Client: An exposed phenylalanine sits on a helix of my target, a PqqD family protein from an Omnitrophica bacterium, and my antibody Fv lies against it.

The target sequence is: MISKRMCRNEAIAWNVIEDKAVLLDRAEGRAIILNEVGSYIWRSLDTKMAASEIIALVSQHFNSGNIRIEKDIRFFLDELLRRDLIRMEEG

The starting Fv is: VH: QVQLVQSGSEVKKPGASVTVSCKASGYTFSSAIIHWVRQAPGQGLEWIGWIYPGDGETNYGQKFEDRVSMTRETSISTAYMELRSLRSDDTAVYYCLTRNSFFDQPLEYWGQGTLVTVSS VL: DIQMTQSPSTLSASVGDRVTITCRASQTVNNELAWYQQKPGKAPNILIYKASNLGNGVPARFSGGGSGTEFTLTISGLQPDDFATYYCQQVYSDTWTFGQGTKVEIK

Predicted structure:
């Protein structure tokens, strides 16, 4: 299982305001605002995706190839997982 | 609450080595790059390099490649920066820091700094 | 490494002044440029990220502009709390680099 697929937690209320995803973090009782790249990742999870697929999509869309971007995306996904905003596919 | 807590100040002689530690809490240590930056007294900021704790990958500034080693111990969420063959111009405050860049406001966290004094 | 050059190195100004600090990169860094404020004896604090976005809690009198190789930090209506040293930083490449700093002093 090199790459498990991830999806949004369907219980999380969210909307796009001024091109930024705004997520309701019920555990903290506040909204989380994602920037342009974070919002792109969040919206791309309409389709279940592995971390490697998300990295490729972001790198191509934003024309970014530095190795730090891959690690930054993995950290972002781990933070979303830790906050129960996204979930790993069961299987 | 992300916290980065560094080891205490050090006094070293030229030619010695120093290791500064950076203990992280409040996030998934293995997933976030740790950067190291220093500032000599009265001088500007200087980036030393980074380590990715997940696999130990490092990237060092050209000035430091021959003298620096960055490591980590994931079981205690601690990163280490070793600087070898110390010179008096290595006297500086050394910082570790981490950053998350995909939120609308960047989450940037700095350690408190570690003064390393190299005196002959 | 991408070289970052700030100008001026030192700037004397009065409360209420509009000041502009310039940062030039030796090659494009797109919008991956941050500005930091540092007061003596303290760690730097981020002011601006991605060239023009204000950091959390940063007063609106601070603004950032530019892209590619030329960037500015502007303080509109300088306040006593703003006398400090300012650094630009590129985060575009795998190796971060800082400008040499600009000290803003009271006139």
């Amino acid at each position: 299982m090199i790459s498990k697929r991830m999806c949004r937690n369907e219980a999380i209320a969210w909307n796009v305001i001024e091109d930024k995803a705004v997520l309701l973090d019920r555990a903290e009782g506040r909204a989380i605002i994602l920037n342009e790249v974070g919002s792109y990742i969040w919206r791309s999870l309409d389709t279940k995706m592995a971390a490697s697929e998300i990295i490729a999509l972001v790198s191509q869309h934003f024309n970014s190839g530095n190795i730090r971007i891959e690690k930054d995306i993995r950290f972002f996904l781990d933070e979303l997982l830790r906050r129960d905003l996204i979930r790993m596919e069961e299987g | 609450q992300v916290q980065l807590v560094q080891s205490g100040s050090e006094v070293k002689k030229p030619g010695a080595s120093v290791t500064v530690s950076c203990k992280a809490s409040g996030y998934t240590f293995s997933s976030a790059i740790i950067h190291w930056v220093r500032q000599a007294p009265g001088q500007g900021l200087e980036w030393i390099g980074w380590i990715y704790p997940g696999d130990g990958e490092t990237n060092y500034g050209q000035k430091f490649e021959d003298r620096v080693s960055m490591t980590r111990e994931t079981s205690i969420s601690t990163a280490y920066m070793e600087l070898r063959s110390l010179r008096s111009d290595d006297t500086a405050v050394y910082y570790c820091l981490t950053r998350n860049s995909f939120f609308d406001q960047p989450l940037e966290y700095w350690g408190q700094g570690t003064l390393v004094t190299v005196s002959s | 490494d991408i070289q970052m050059t700030q100008s001026p190195s030192t700037l004397s100004a009065s409360v209420g002044d509009r000041v502009t600090i310039t940062c030039r990169a030796s090659q494009t860094v797109n919008n991956e440029l941050a500005w930091y404020q540092q007061k003596p004896g303290k760690a730097p604090n981020i002011l601006i990220y991605k060239a023009s976005n204000l950091g959390n809690g940063v007063p609106a009198r601070f603004s950032g502009g530019g892209s590619g190789t030329e960037f500015t930090l502007t303080i509109s209506g300088l306040q006593p709390d703003d006398f400090a040293t300012y650094y630009c930083q590129q985060v575009y490449s795998d190796t971060w680099t800082f400008g040499q700093g600009t000290k803003v002093e009271i006139k």

Consultant: That is the target's F75. Binder residues carry HC or LC for heavy or light chain, numbered sequentially along each; bare numbers belong to the target. All structures and effects on binding here are computed, and none has been tested experimentally. We compare each step with the reference, the best design so far.

Client: What does HC S31V/F102G/F103L/D104V do? HC S31 contacts F75 and D78, HC F102 sits among V37, I41, I69, D72, I73 and F76, HC F103 meets I32, L34 and F76, and HC D104 pairs with K20.

Consultant: The model makes binding far less likely and finds no reliable pose. Losing both aromatic rings and a salt bridge probably strips away too much.

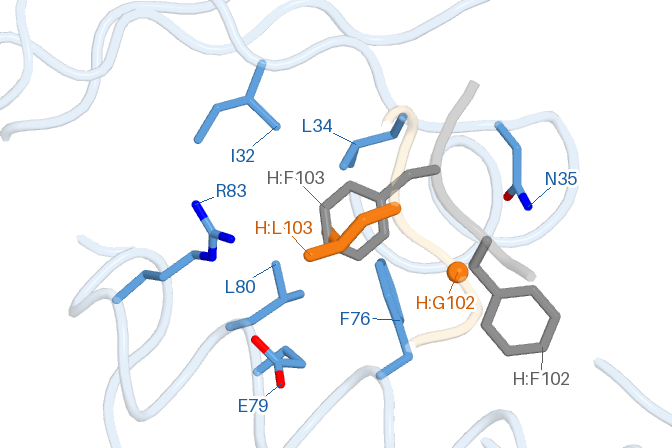
HC F103L and HC F102G near L34, N35 and F76, with old side chains gray, new ones orange and target residues blue. Throughout, dashed lines are the polar contacts of just the one model drawn; a bond that most other predictions lack is treated as absent in the text.

Client: And HC N100R? The asparagine rests against F75.

Consultant: Binding is more likely, by the model, so this becomes the reference. Arginine keeps F75 and reaches E79. That salt bridge seems to outweigh the nearby positive R83 and a lost hydrogen bond from HC S101 to N35.

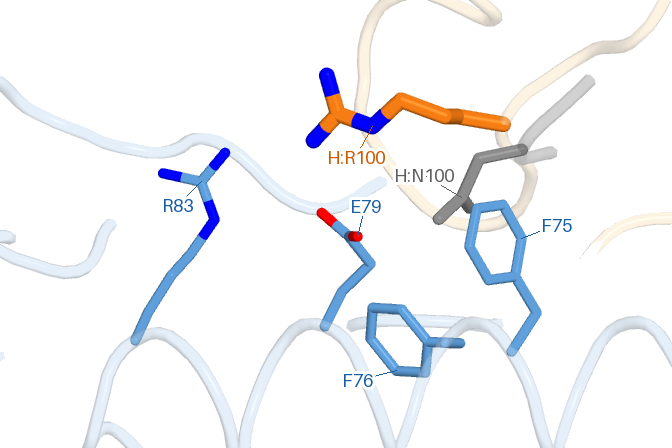
HC N100R with F75, E79 and R83.

Client: What about HC S30R/R99Y/S101P? HC S30 has no lasting contact, HC R99 grazes F75, and HC S101 touches D72.

Consultant: Predicted binding becomes more likely, and all three carry forward. Tyrosine hydrogen-bonds to D72, proline lies against D72 and F75, and the new arginine only brushes D78. Proline may also stiffen the loop, though the gain belongs to the group.

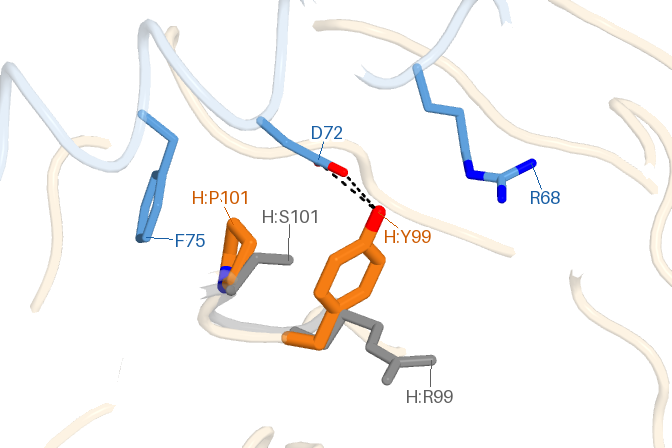
HC S101P and HC R99Y with R68, D72 and F75.

Client: Take HC F102V/D104Y with LC Y92R. HC F102 fills its hydrophobic pocket, HC D104 holds K20 and I33, and LC Y92 skims N66.

Consultant: This variant is much less likely to bind, by the model, and has no dependable pose. Valine may underfill the pocket, and tyrosine cannot supply the charge that complements K20.

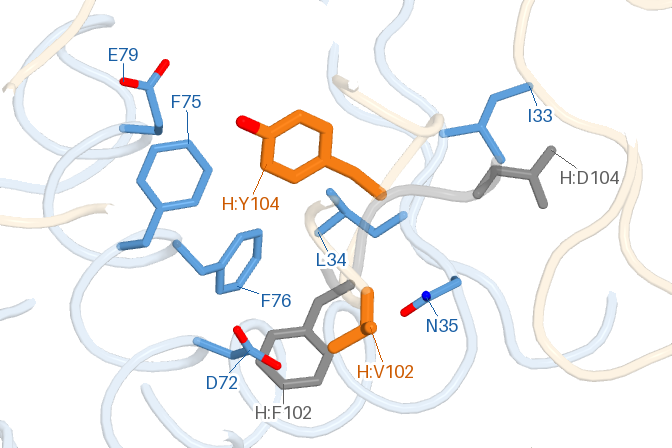
HC F102V and HC D104Y near I33, N35 and F76.

Client: How does HC Y52I fare? The tyrosine lies against K71.

Consultant: The modelled chance of binding falls sharply. Isoleucine touches K71 and F75, but its neighbors shift: HC S31 loses D78, HC A32 loses F75, and HC I33 loses K71. New contacts elsewhere evidently don't compensate, so the tyrosine may help seat the binder.

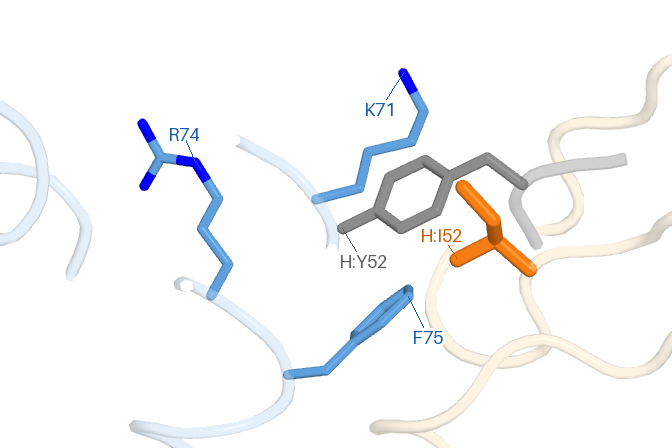
HC Y52I with K71, R74 and F75.

Client: Suppose we use HC G26A/Y52F/F102I. The glycine grazes R82, the tyrosine meets K71, and the phenylalanine occupies the pocket.

Consultant: Binding is far less likely, by the model, with no trustworthy pose. Branched isoleucine may fit poorly where a flat ring sat, but the other substitutions could contribute.

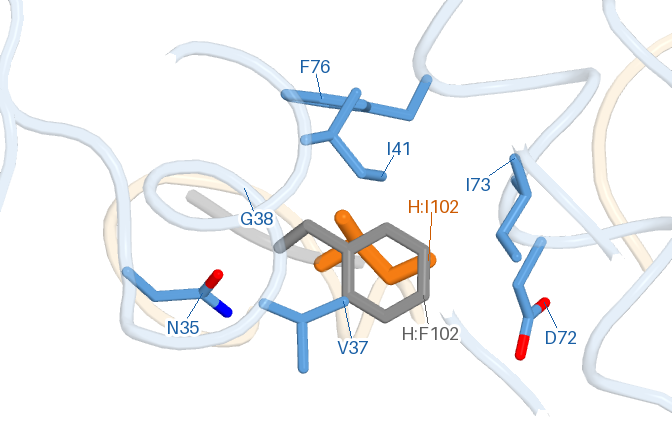
HC F102I with V37, I41, I73 and F76.

Client: What happens with HC P101E? Proline contacts D72 and F75.

Consultant: The model rates it less likely to bind. Glutamate hydrogen-bonds to N35 but gives up those contacts, while HC Y99 loses its hydrogen bond to D72 and HC F102 loses I41. A flexible acid beside D72 probably unsettles the loop.

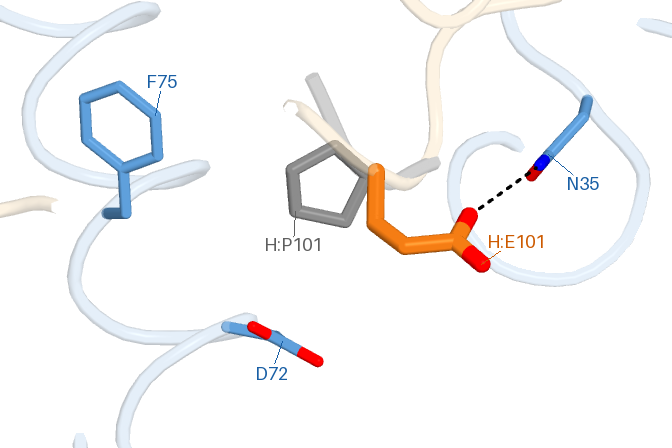
HC P101E with N35, D72 and F75.

Client: Consider HC Y52R/Y99D with LC V91A. The tyrosines contact K71 and D72 respectively, and the valine's backbone bonds to R68.

Consultant: Predicted binding is much less likely, and no convincing pose emerges. Both HC substitutions would face a like charge, a plausible cause.

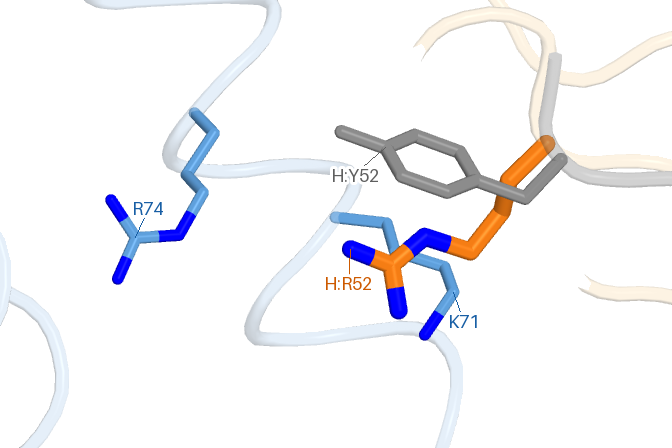
HC Y52R, laid onto the earlier design's pose, with K71 and R74.

Client: And HC F103Y with LC E32Y/S52N/V91D? HC F103 touches I32, L34, F76 and E79, LC V91 bonds to R68 through its backbone, and the others make no lasting contact.

Consultant: By the model this is more likely to bind, making it the reference. HC Y103 keeps I32, L34 and F76, and its backbone bonds to N35. LC Y32 brushes F62 and S64, LC N52 stays clear, and LC D91 keeps the R68 bond, joined by LC D94. Added acidity may suit R68, but no substitution is isolated.

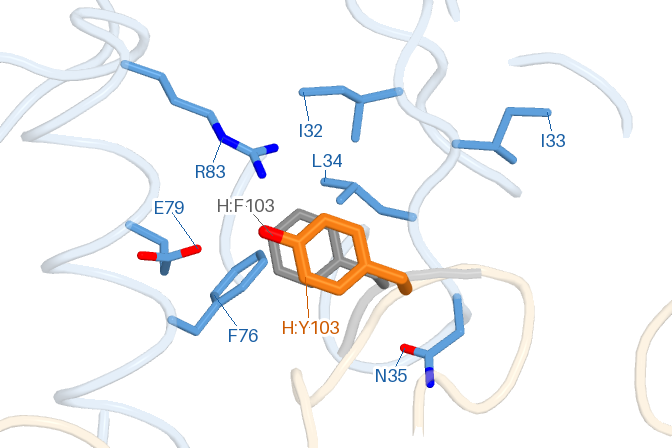
HC F103Y with I32, L34, N35 and F76.

Client: What of HC D104L with LC D94N/T95I/W96L? HC D104 holds K20 and I33, LC D94 contacts N66 through R68, and the other two graze R68.

Consultant: It is far less likely to bind, by the model. HC L104 touches I33 but loses the salt bridge and backbone pairing. LC N94 keeps only I67, its substituted neighbors still graze R68, and HC Y99 leaves D72. These losses probably outweigh a new salt bridge from HC D55 to K71.

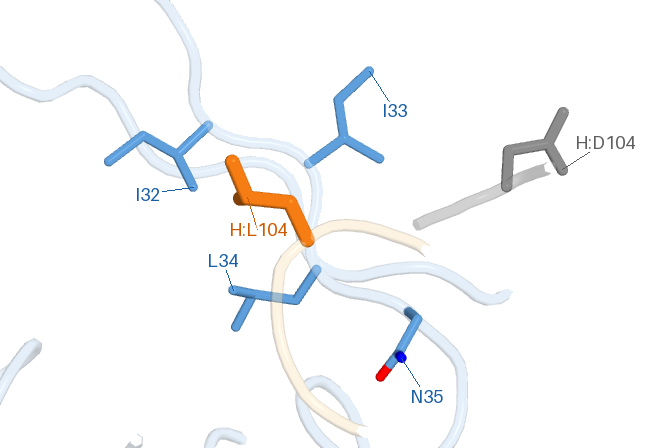
HC D104L near I33 and L34, with the old binder laid onto the new pose.

Client: How about HC Y52K/Y99R/P101A with LC D94E? These sites contact K71, D72, F75 and the N66 to R68 stretch.

Consultant: The predicted likelihood of binding drops steeply, leaving no credible pose. Lysine may repel K71, and the tyrosine and proline that contacted D72 both go.

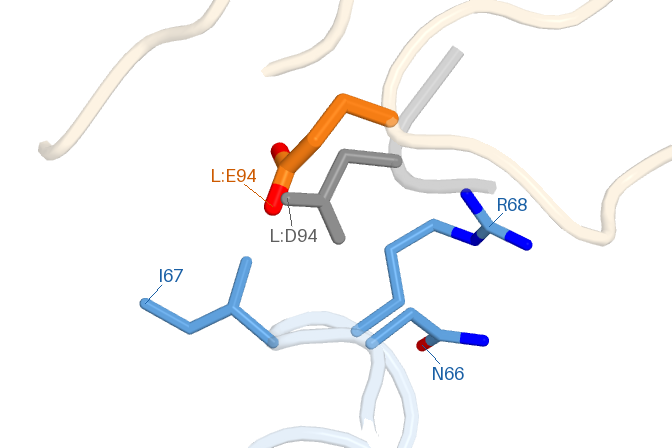
LC D94E, laid onto the earlier design's pose, with N66, I67 and R68.

Client: Take HC S31G/I33A/D104Q. The serine contacts F75 and D78, the isoleucine R68 and K71, and the aspartate K20 and I33.

Consultant: The model finds binding less likely. Glycine only brushes F75, alanine loses contact, and glutamine keeps the I33 backbone pairing without the salt bridge. HC Y27 and HC A32 also leave F75, so thinner packing and the lost charge may both matter.

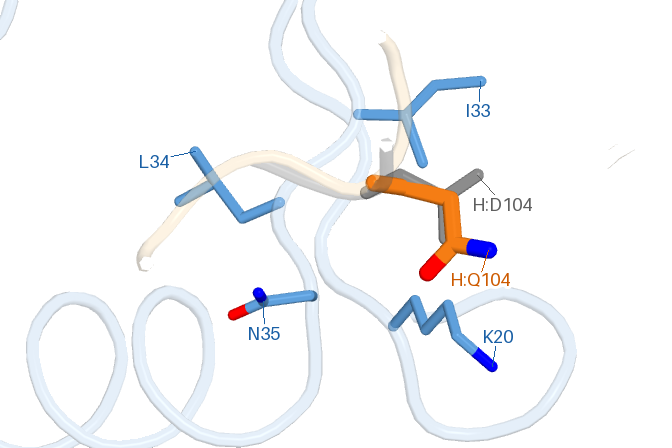
HC D104Q with K20, I33 and L34.

Client: What about HC T28K/F102L/Y103Q/D104N? The threonine skims F75, E79 and R82; the rest engage the pocket, L34 and K20.

Consultant: Binding becomes far less likely in the model, which cannot place the Fv reliably. Removing both rings and the acid probably undoes the loop's grip.

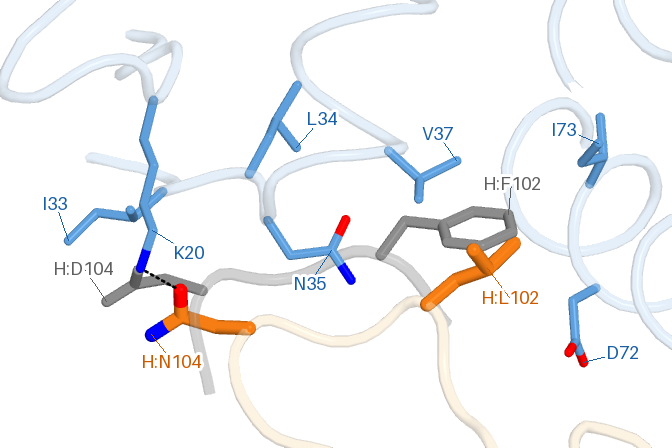
HC F102L and HC D104N with K20, I33, V37 and I73.

Client: And HC T28N/S31Y/R100K? The threonine grazes F75, E79 and R82, and the serine contacts F75 and D78. The arginine meets F75 and pairs with E79, near R82 and R83.

Consultant: This one is more likely to bind, by the model, and becomes the reference. Tyrosine lies against F75 and D78, which asparagine only brushes. Lysine keeps F75 and the E79 salt bridge without crowding the target's arginines. Less repulsion and broader packing may each help.

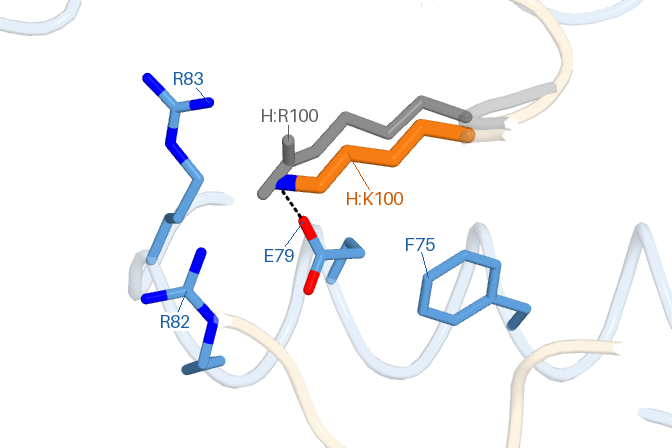
HC R100K with F75, E79, R82 and R83.

Client: What follows from HC N28T/F102G with LC N31D? HC N28 brushes F75 and D78, HC F102 fills the pocket, and LC N31 has no lasting contact.

Consultant: The model calls binding much less likely. Threonine bonds to D78, LC D31 stays clear, and LC K50 gains a salt bridge to E36. Glycine keeps the backbone bond to N35 but leaves the pocket empty, the likeliest cause.

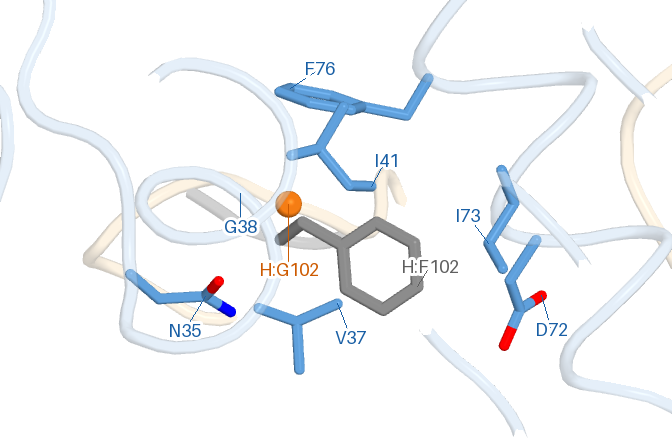
HC F102G with N35, V37, I41, I73 and F76.

Client: What does LC D94E do alone? The aspartate bonds to I67's backbone, and its own backbone bonds to R68.

Consultant: Binding is about as likely as before, by the model, so the reference stays. Glutamate keeps I67 and touches N66 but drops the R68 bond, apparently an even trade.

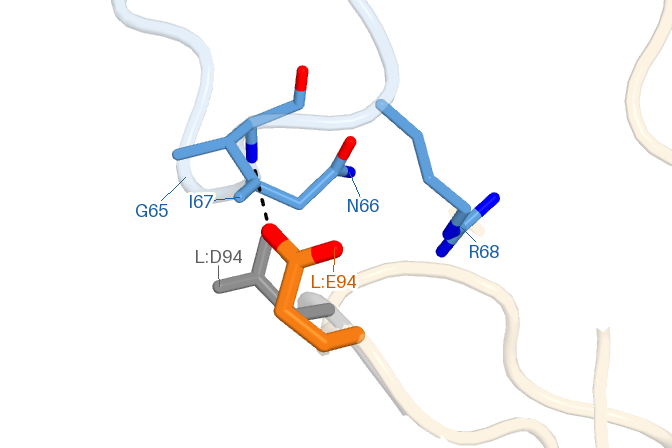
LC D94E with N66, I67 and R68.

Client: And HC H35L? The histidine just grazes R68.

Consultant: By the model, it is less likely to bind. Leucine makes no lasting contact, HC I33 and HC W50 leave K71, and LC D94 loses its R68 bond, although other polar contacts form. Histidine may support its neighbors; its own slight contact hardly explains the drop.

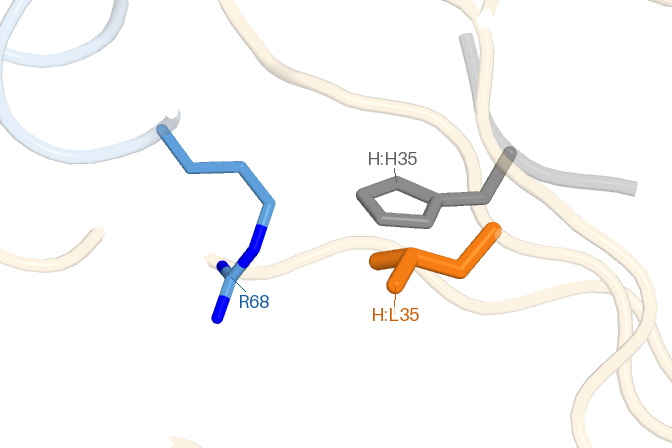
HC H35L with R68.

Client: Which design comes out best?

Consultant: The reference that includes HC T28N/S31Y/R100K. By the model it is far more likely to bind than the start, with a confidently predicted interface.

Its sequence is: VH: QVQLVQSGSEVKKPGASVTVSCKASGYNFRYAIIHWVRQAPGQGLEWIGWIYPGDGETNYGQKFEDRVSMTRETSISTAYMELRSLRSDDTAVYYCLTYKPFYDQPLEYWGQGTLVTVSS VL: DIQMTQSPSTLSASVGDRVTITCRASQTVNNYLAWYQQKPGKAPNILIYKANNLGNGVPARFSGGGSGTEFTLTISGLQPDDFATYYCQQDYSDTWTFGQGTKVEIK

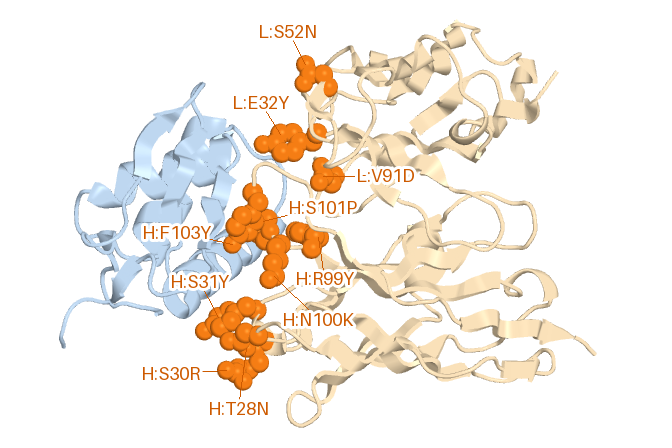
The whole final complex, target pale blue and binder pale orange, with side chains that differ from the start as orange spheres.

Client: So what does this target want from a binder?

Consultant: The predictions favor an HC CDR3 with phenylalanine at HC 102 in the hydrophobic pocket, an aromatic ring at HC 103 against I32, L34 and F76, and aspartate at HC 104 pairing with K20. Every variant replacing HC F102 or HC D104 fares worse, though always alongside other substitutions.

Along the helix, they favor tyrosine at HC 99 and proline at HC 101 against D72, a positive side chain at HC 100 for E79, and HC Y27, HC Y31 and HC A32 around F75. Near R68 and K71, they favor keeping HC I33, HC H35, HC W50, HC Y52 and HC E57. LC 91 to 94 hold N66 through R68 largely by backbone hydrogen bonds, with either acid tolerated at LC 94.

They disfavor emptying the pocket, swapping HC Y52 for isoleucine, and placing acids beside D72 or positive charges against K71.